The target is ketosteroid isomerase from Pseudomonadota.

Target sequence: MRKLLLAAAIALTTFATFSLAQPAVAAETGPAAEEQAIRGIHERMAGLVQARDAGAIKQLYAGDAVLMAPGEKAVVGNEAIGARWARQFGLQDLKFSLRTEQLIVSASGDLAHDRGTYDFAATLRQSPINDTGKYVLVWQKIDGQWKIIADIFNSDPAPAAK

Starting minibinder: NSEEREAIRAQIEILQELKDEAARLLQELQREALRVIVSKEKNEDRKEAKIDALEAMINAVREIIETLEEAIEELRKQL

Predicted starting complex, target first:
């Protein structure tokens, strides 16, 4: 009697939980979900820079990614890109952020255009320094993960001091 | 008198233009410092010397900007 009632209660509980299937999964697919995933990586990038985690930053880039920084030859491959990030980690008070202005995911959901502004600040020896400007990132979804395949940025001019 | 005020305004404009030029130079020095930092320069002494020189220039240009700001403020008090 008790064992049969317990088995029935478990079966009803299991059926009730399966019967509460909400279509919440539908909100997690398509271009809006992919945009949200990329925006989440932007926030994670800022944290990784603050933590000086060059290994994790390297993994945001595809193995054959290209970084195009002002006044430099293109940096090819995520190993070289990560090493370039690491060379900045001797600076004190490092801060980095991206602000998205436009994010467009392809209809197939595996390629994205990401354009916006960046802000970089640090202390060089005892002197504060900053660099602000605009970027374009091209993302590709590789093995279910968004990776940067192209990264280009350049500085804005100094604002008028008036 | 009004001629004196116009001369003061003209001087303020000149100092503001100099301050704008100094601000552009400051931005260029900061960009160059960041470029040197990420460079693959293997000579550590050379890299450190460039960084020291760039920091010194950044500080000097900031002092120029502060001096210009003070001069402009003093002239504005005469208007």
């Amino acid at each position: 009697m008790r064992k049969l009632l317990l088995a029935a209660a478990i079966a009803l509980t299991t059926f009730a939980t399966f019967s509460l299937a909400q279509p919440a999964v539908a909100a997690e697919t398509g271009p809006a979900a992919e945009e949200q995933a990329i925006r989440g990586i932007h926030e994670r990038m800022a944290g990784l820079v603050q933590a000086r985690d060059a290994g994790a930053i390297k993994q945001l880039y595809a193995g054959d990614a290209v970084l195009m920084a002002p006044g430099e030859k293109a940096v090819v491959g995520n190993e070289a890109i990560g090493a370039r990030w690491a060379r900045q980690f001797g600076l004190q008070d490092l801060k980095f952020s991206l602000r998205t202005e436009q994010l467009i995911v392809s209809a197939s959901g595996d390629l994205a255009h990401d354009r916006g502004t960046y802000d970089f600040a640090a202390t060089l020896r005892q002197s504060p320094i900053n660099d602000t400007g605009k970027y374009v990132l091209v993302w590709q979804k590789i093995d279910g993960q968004w990776k940067i395949i192209a990264d280009i940025f350049n500085s804005d001019p100094a604002p008028a001091a008036k | 008198n009004s001629e004196e005020r116009e001369a003061i305004r003209a001087q303020i404009e000149i100092l503001q233009e100099l301050k704008d030029e100094a601000a552009r130079l400051l931005q260029e020095l900061q960009r160059e410092a960041l470029r040197v930092i990420v460079s693959k320069e293997k000579n550590e002494d050379r890299k450190e010397a460039k960084i020291d020189a760039l920091e010194a220039m950044i500080n000097a240009v900031r002092e120029i900007i502060e001096t210009l700001e003070e001069a402009i403020e003093e002239l504005r008090k005469q208007l």

Every structure and outcome here comes from a prediction model, and none has been confirmed by experiment.

## Mutant 1: S39G+E55N

S39G+E55N scores below the starting design, which remains the parent sequence. On the binder's second helix, Glu55 hydrogen-bonds to the backbone of target Gln126 and Ser127. The shorter Asn55 loses those bonds, though it still reaches the serine's side chain. Binder loop position 39 only grazes target Arg87 either way, but glycine could loosen the loop, so either edit may be responsible.

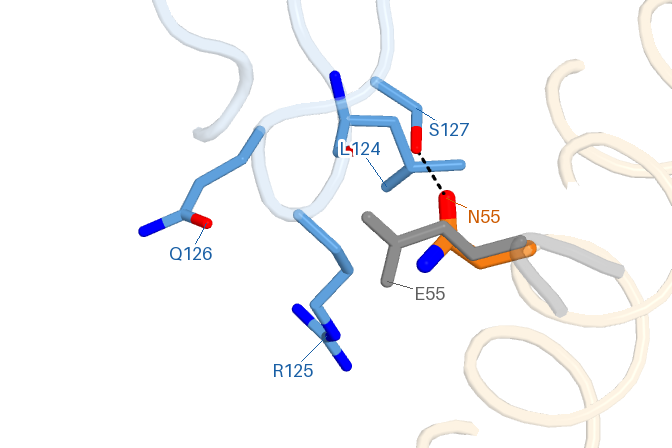
E55N beside target Leu124 to Ser127, with the old side chain in gray, the new one in orange and target residues in blue. These views use one predicted model apiece and draw its polar contacts as dashes; only those that persist from model to model count as bonds in the text.

## Mutant 2: R31N+E55A

R31N+E55A scores level with the parent sequence and is not kept. On the binder's first helix, Asn31 weakens the contact that arginine makes with target Ser155. Ala55 gives up the glutamate's hydrogen bonds but rests against target Leu124 and Arg125. Those bonds appear dispensable, perhaps because nonpolar contact compensates.

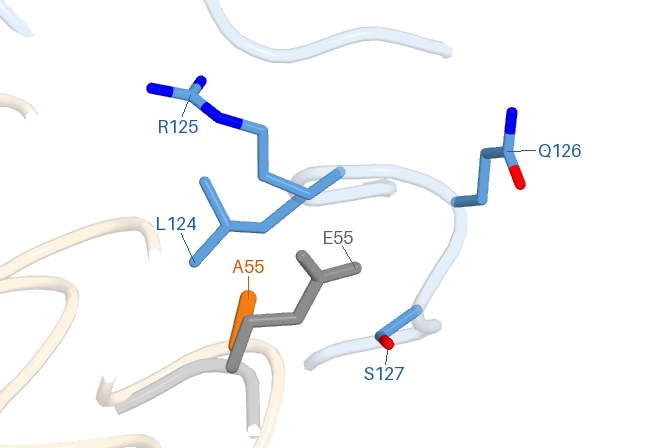
E55A beside target Leu124, Arg125, Gln126 and Ser127.

## Mutant 3: Q27F+K47G

Q27F+K47G underperforms the parent sequence in silico. On the binder's first helix, Phe27 keeps the contact with target Ala158 and adds Pro159, while Gly47 loses only a faint contact with target Arg87. The contacts don't explain the drop, although glycine may destabilize the second helix.

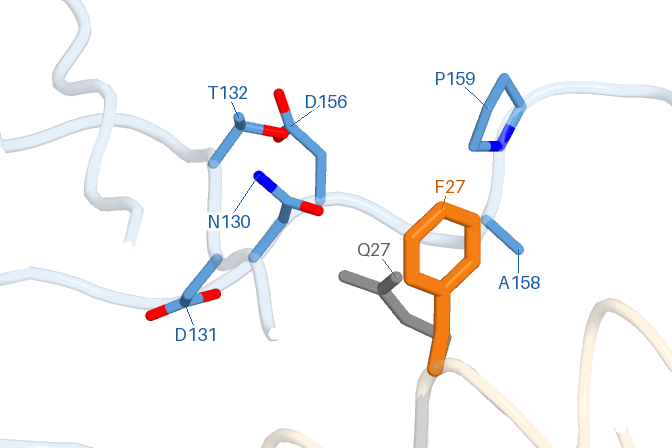
Q27F near target Asp156, Ala158 and Pro159.

## Mutant 4: Q16L+R31L

Q16L+R31L is expected to enhance affinity and becomes the parent sequence. Both edits sit on the binder's first helix. Where Gln16 hardly reaches target Lys162, Leu16 lies against both Ala161 and Lys162 in the target's C-terminal tail. Leu31 keeps the contact with target Ser155 and adds Asp131, and binder Asp20 also settles against the tail. Leucine plausibly fits the nonpolar parts of these residues better, though neither edit can be credited alone.

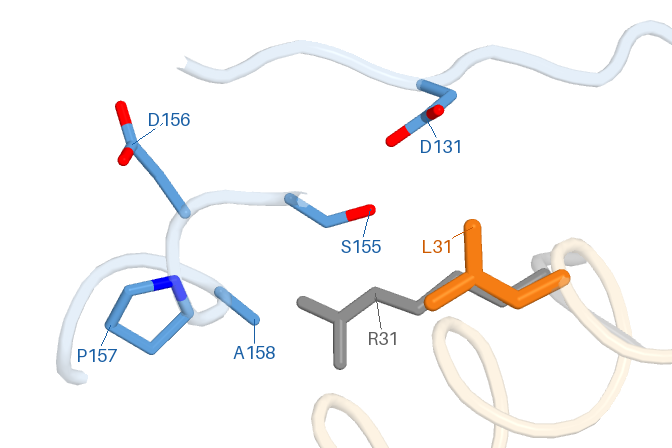
R31L near target Asp131 and Ser155.

## Mutant 5: D20W+I58S

By the score, D20W+I58S is inferior to the new parent sequence. On the binder's first helix, bulky Trp20 trades the aspartate's hydrogen bond to the backbone of target Ala161 for one to Ala158. On the second, Ser58 loses the isoleucine's light contacts with target Leu124, Ser127 and Ile129. Binder Leu31 and Ile37 also part from target Ser155 and Gln88, respectively, suggesting a wider disturbance.

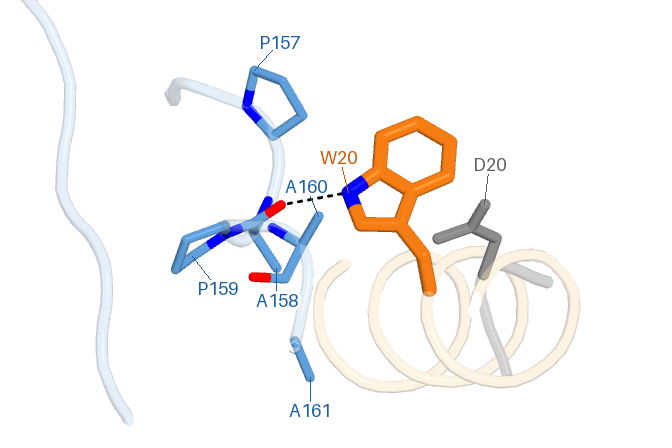
D20W along the target's tail, from Pro157 to Ala161.

## Mutant 6: R35A+R62Y

R35A+R62Y leaves predicted affinity about the same, so the parent sequence stays. Binder Ala35, on the first helix, loses contact with target Gly71. On the second, Tyr62 touches target Pro128 and hydrogen-bonds to its backbone, just as arginine does. Neither position seems to need a positive charge.

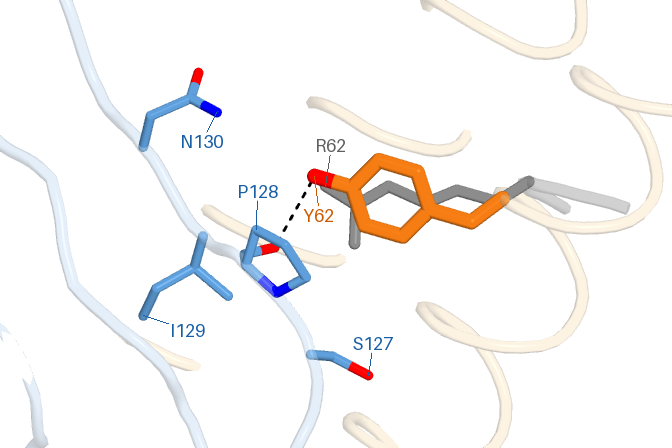
R62Y beside target Pro128 and its neighbors.

## Mutant 7: E28K+E48D

E28K+E48D makes no real difference in silico and is set aside. Binder position 28 has no lasting contact with the target, whichever charge it carries. On the second helix, Asp48 preserves the salt bridge to target Arg125, so a shorter acid apparently suffices.

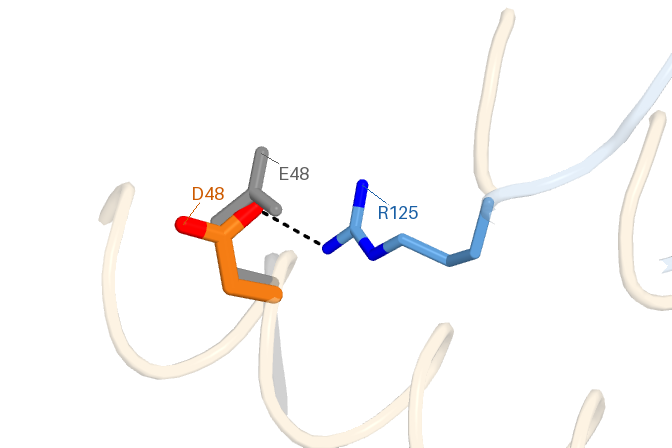
E48D beside target Arg125.

## Mutant 8: L16I+I51N

L16I+I51N is expected to reduce affinity. Binder Ile16, branched closer to the backbone than leucine, loses target Lys162 and only brushes Ala161. On the second helix, polar Asn51 keeps the contact with target Leu124 but loses Arg125. Poorer packing at either site could account for the result.

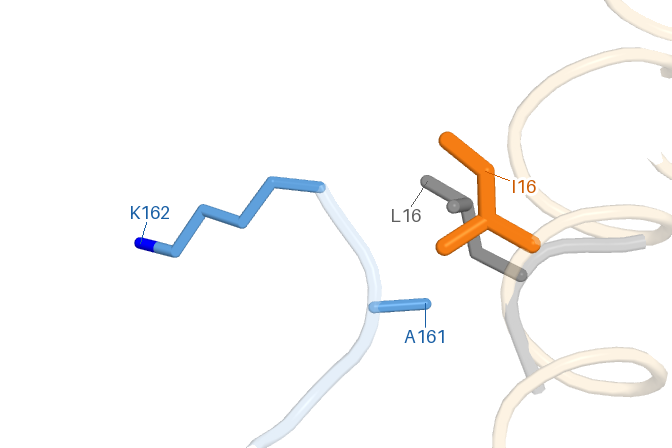
L16I near target Ala161 and Lys162.

## Mutant 9: L34G+I37A

L34G+I37A scores far below the parent sequence. On the binder's first helix, Leu34 nestles against target Phe120 and Ile129, and Ile37 against Gln88 and Leu91. The small replacements give up that packing, with Ala37 meeting target Leu124 instead. Binder Gln30 also loses its hold on target Ile129 and Asn130. The pair probably forms a hydrophobic anchor that new contacts elsewhere cannot replace, and glycine may weaken the helix too.

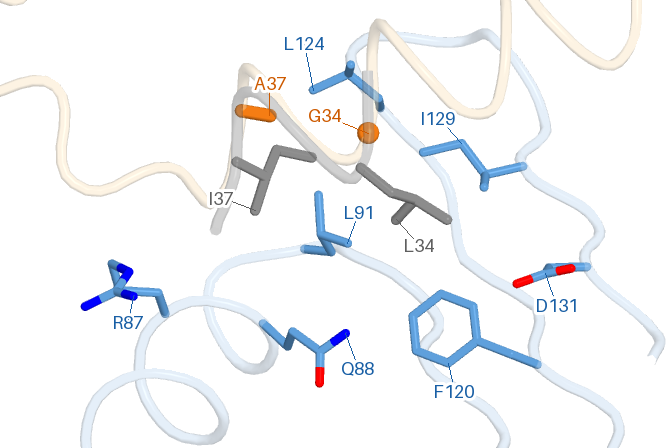
L34G+I37A among target Gln88, Leu91, Phe120, Leu124 and Ile129.

## Mutant 10: D20N+E55A

D20N+E55A roughly ties the parent sequence and is not carried forward. Binder Asn20 retains the hydrogen bond to the backbone of target Ala161, an interaction that needs no charge. Ala55 again sheds hydrogen bonds while touching target Leu124 and Arg125, further evidence that those bonds are optional.

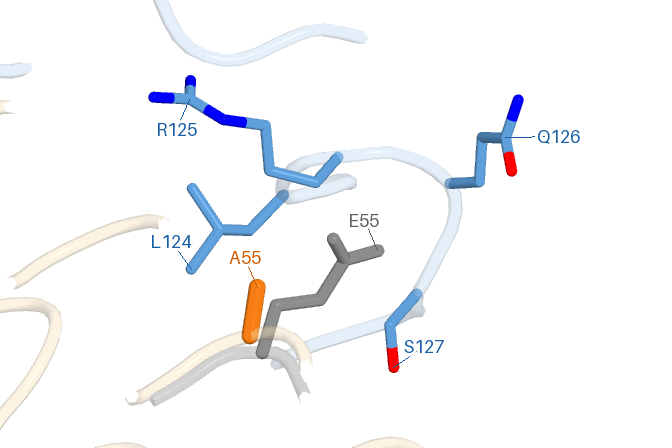
E55A alongside the target loop from Leu124 to Ser127.

## Mutant 11: Q27N+K47E

In silico, Q27N+K47E underperforms the parent sequence. Binder Gln27 lies along target Pro157 and Ala158 and hydrogen-bonds to the backbone of Asp156 and Ala158. Asn27, one carbon shorter, only skims Asp156. Lost reach is a plausible cause, but Glu47 also drops the lysine's faint contact with target Arg87, and the effects cannot be separated.

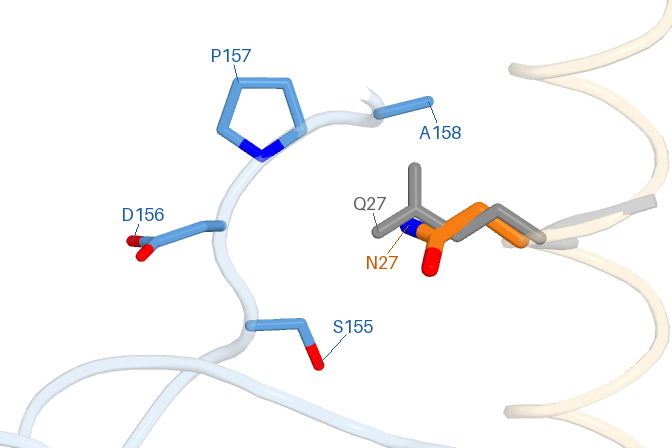
Q27N near target Ser155, Asp156, Pro157 and Ala158.

## Mutant 12: L16E+I37Q

L16E+I37Q scores below the parent sequence. Binder Glu16 loses most of the leucine's contact with the target's tail. Gln37 gains a hydrogen bond to the backbone of target Arg87 and touches Gly90 and Leu91, but leaves Gln88. Both edits swap a nonpolar side chain for a polar one, and the new bond apparently fails to repay the cost.

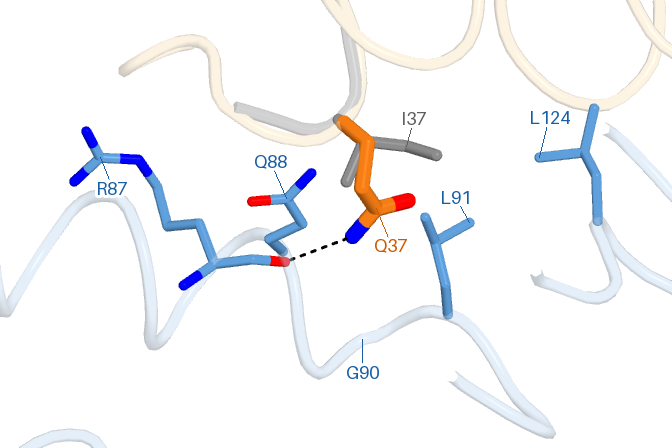
I37Q among target Arg87, Gln88, Gly90 and Leu91.

## Mutant 13: L34I+R62L

L34I+R62L is on a par with the parent sequence, which stays in place. Like leucine, binder Ile34 contacts target Phe120 and Ile129, suggesting that this patch accepts similar hydrophobic bulk. Leu62 cannot make the arginine's hydrogen bond but still leans on target Pro128.

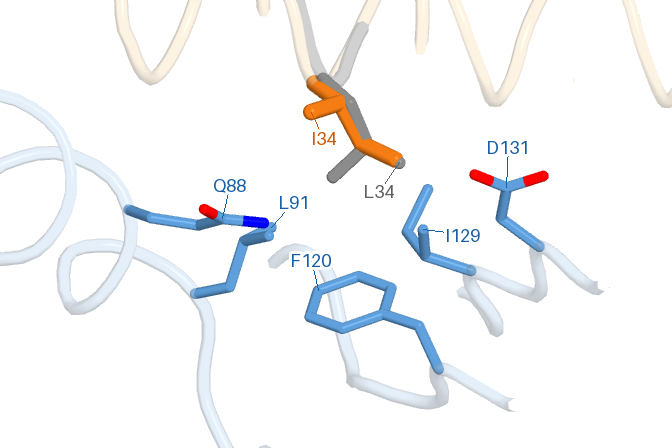
L34I near target Phe120 and Ile129.

## Mutant 14: L16F+A23L

Expected affinity holds steady with L16F+A23L, and the mutant is not kept. Binder Phe16 covers target Ala161 and Lys162 much as leucine does. Further along the first helix, Leu23 reaches target Ala161, whereas alanine only grazes Ala158. Binder Asp20 loses contact with target Ala160, which may offset any gain.

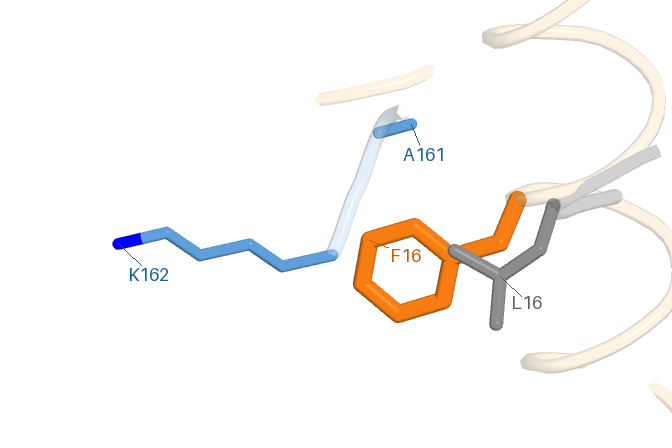
L16F beside target Ala161 and Lys162.

## Mutant 15: D52E+E55Q

D52E+E55Q is inferior to the parent sequence by the score. On the binder's second helix, Glu52 keeps the aspartate's charge but loses its salt bridge to target Arg125. Gln55 loses the hydrogen bonds to target Gln126 and Ser127. Since alanine is tolerated at 55, the broken salt bridge is the likelier cause, though a poor fit for glutamine remains possible.

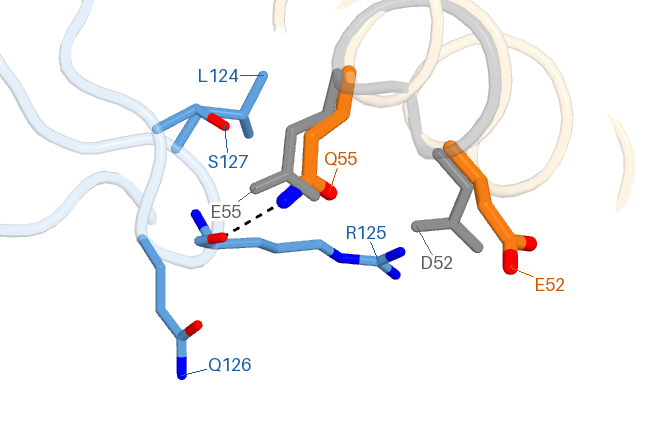
D52E+E55Q beside target Leu124, Arg125, Gln126 and Ser127.

## Mutant 16: R35H+N59Q

R35H+N59Q scores about the same as the parent sequence and is passed over. Binder His35 touches target Glu72 in place of Gly71. On the second helix, Gln59 maintains the asparagine's hydrogen bond to target Ser127, so either amide seems to serve.

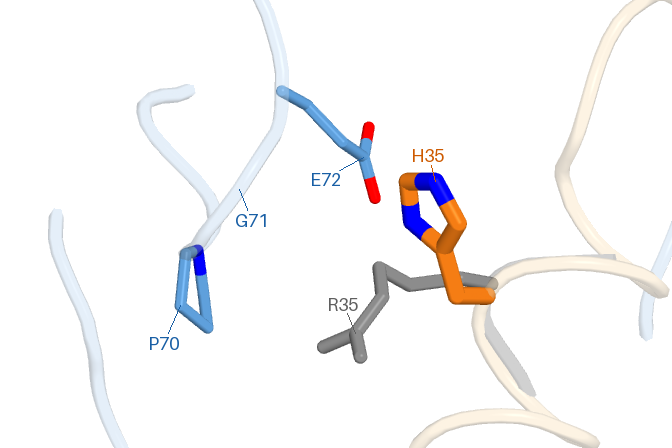
R35H near target Pro70, Gly71 and Glu72.

## Mutant 17: A23L+Q30I

A23L+Q30I outperforms the parent sequence in silico and replaces it. On the binder's first helix, Leu23 again reaches target Ala161, and Lys19 gains a hydrogen bond to the backbone of target Lys162. Ile30 gives up the glutamine's bond to the backbone of target Asn130 but stays against Ile129, a natural hydrophobic partner.

These changes seem to outweigh lost packing elsewhere, including that of binder Leu34 with target Phe120. A23L brings no gain alongside L16F, which points toward Ile30 or the combination, but neither edit is tested alone.

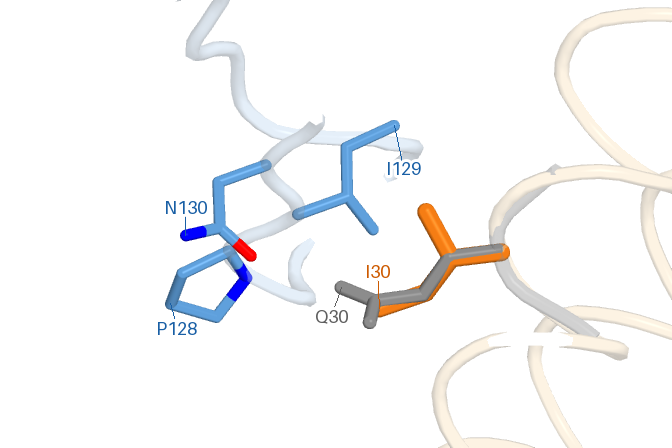
Q30I beside target Pro128, Ile129 and Asn130.

## Mutant 18: K19L+K40D

K19L+K40D is essentially even with the new parent sequence and is not adopted. Binder Leu19 still touches target Ala161 but loses the bond to the Lys162 backbone, which binder Arg76 now engages, perhaps compensating. Binder loop position 40 stays at the fringe of target Arg87 with either charge.

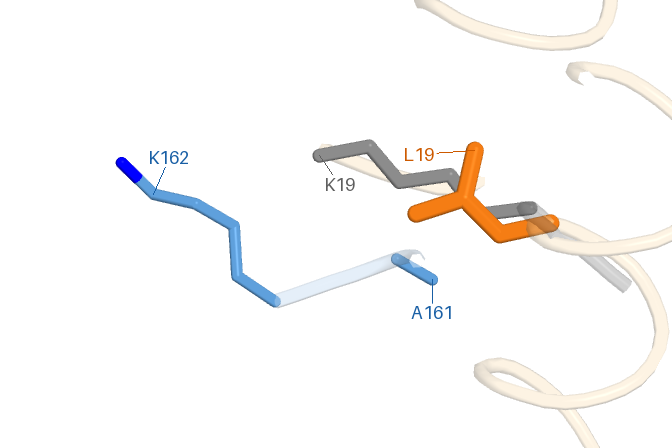
K19L near target Ala161 and Lys162.

## What this target wants

The best design carries Q16L+A23L+Q30I+R31L. It scores above the starting design, and its interface is predicted with confidence.

Final sequence: NSEEREAIRAQIEILLELKDEALRLLQELILEALRVIVSKEKNEDRKEAKIDALEAMINAVREIIETLEEAIEELRKQL

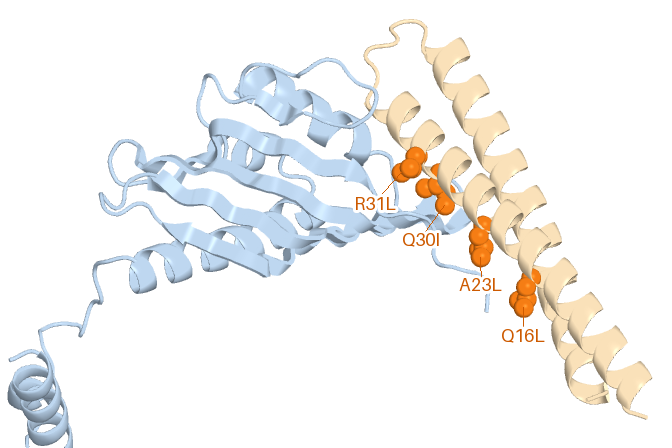
The final complex, with the target in pale blue, the binder in pale orange and side chains that differ from the start as orange spheres.

The predictions favor a largely hydrophobic face on the binder's first helix. Leu16 and Leu23 meet the target's tail, Ile30 meets target Ile129, and Leu31 meets target Asp131 and Ser155. Phenylalanine is also tolerated at 16. Binder positions 34 and 37 appear to matter most as a pair, with leucine or isoleucine at 34 and isoleucine at 37.

Among the binder's polar residues, the predictions favor Gln27 and either aspartate or asparagine at 20, which reach the backbone of the target's tail. On the second helix, they favor Asp52, Ile51 and either acid at 48 around target Arg125, and accept either amide at 59. Binder positions 35 and 62 are permissive, and 55 takes glutamate or alanine.

Because the edits come in pairs, blame for any one is tentative. Above all, the predictions argue against shrinking binder positions 34 and 37 together. They also counsel against isoleucine or glutamate at 16, tryptophan at 20, asparagine or phenylalanine at 27, glycine at 39 or 47, polar residues at 37, 51 or 58, a longer acid at 52, and amides at 55.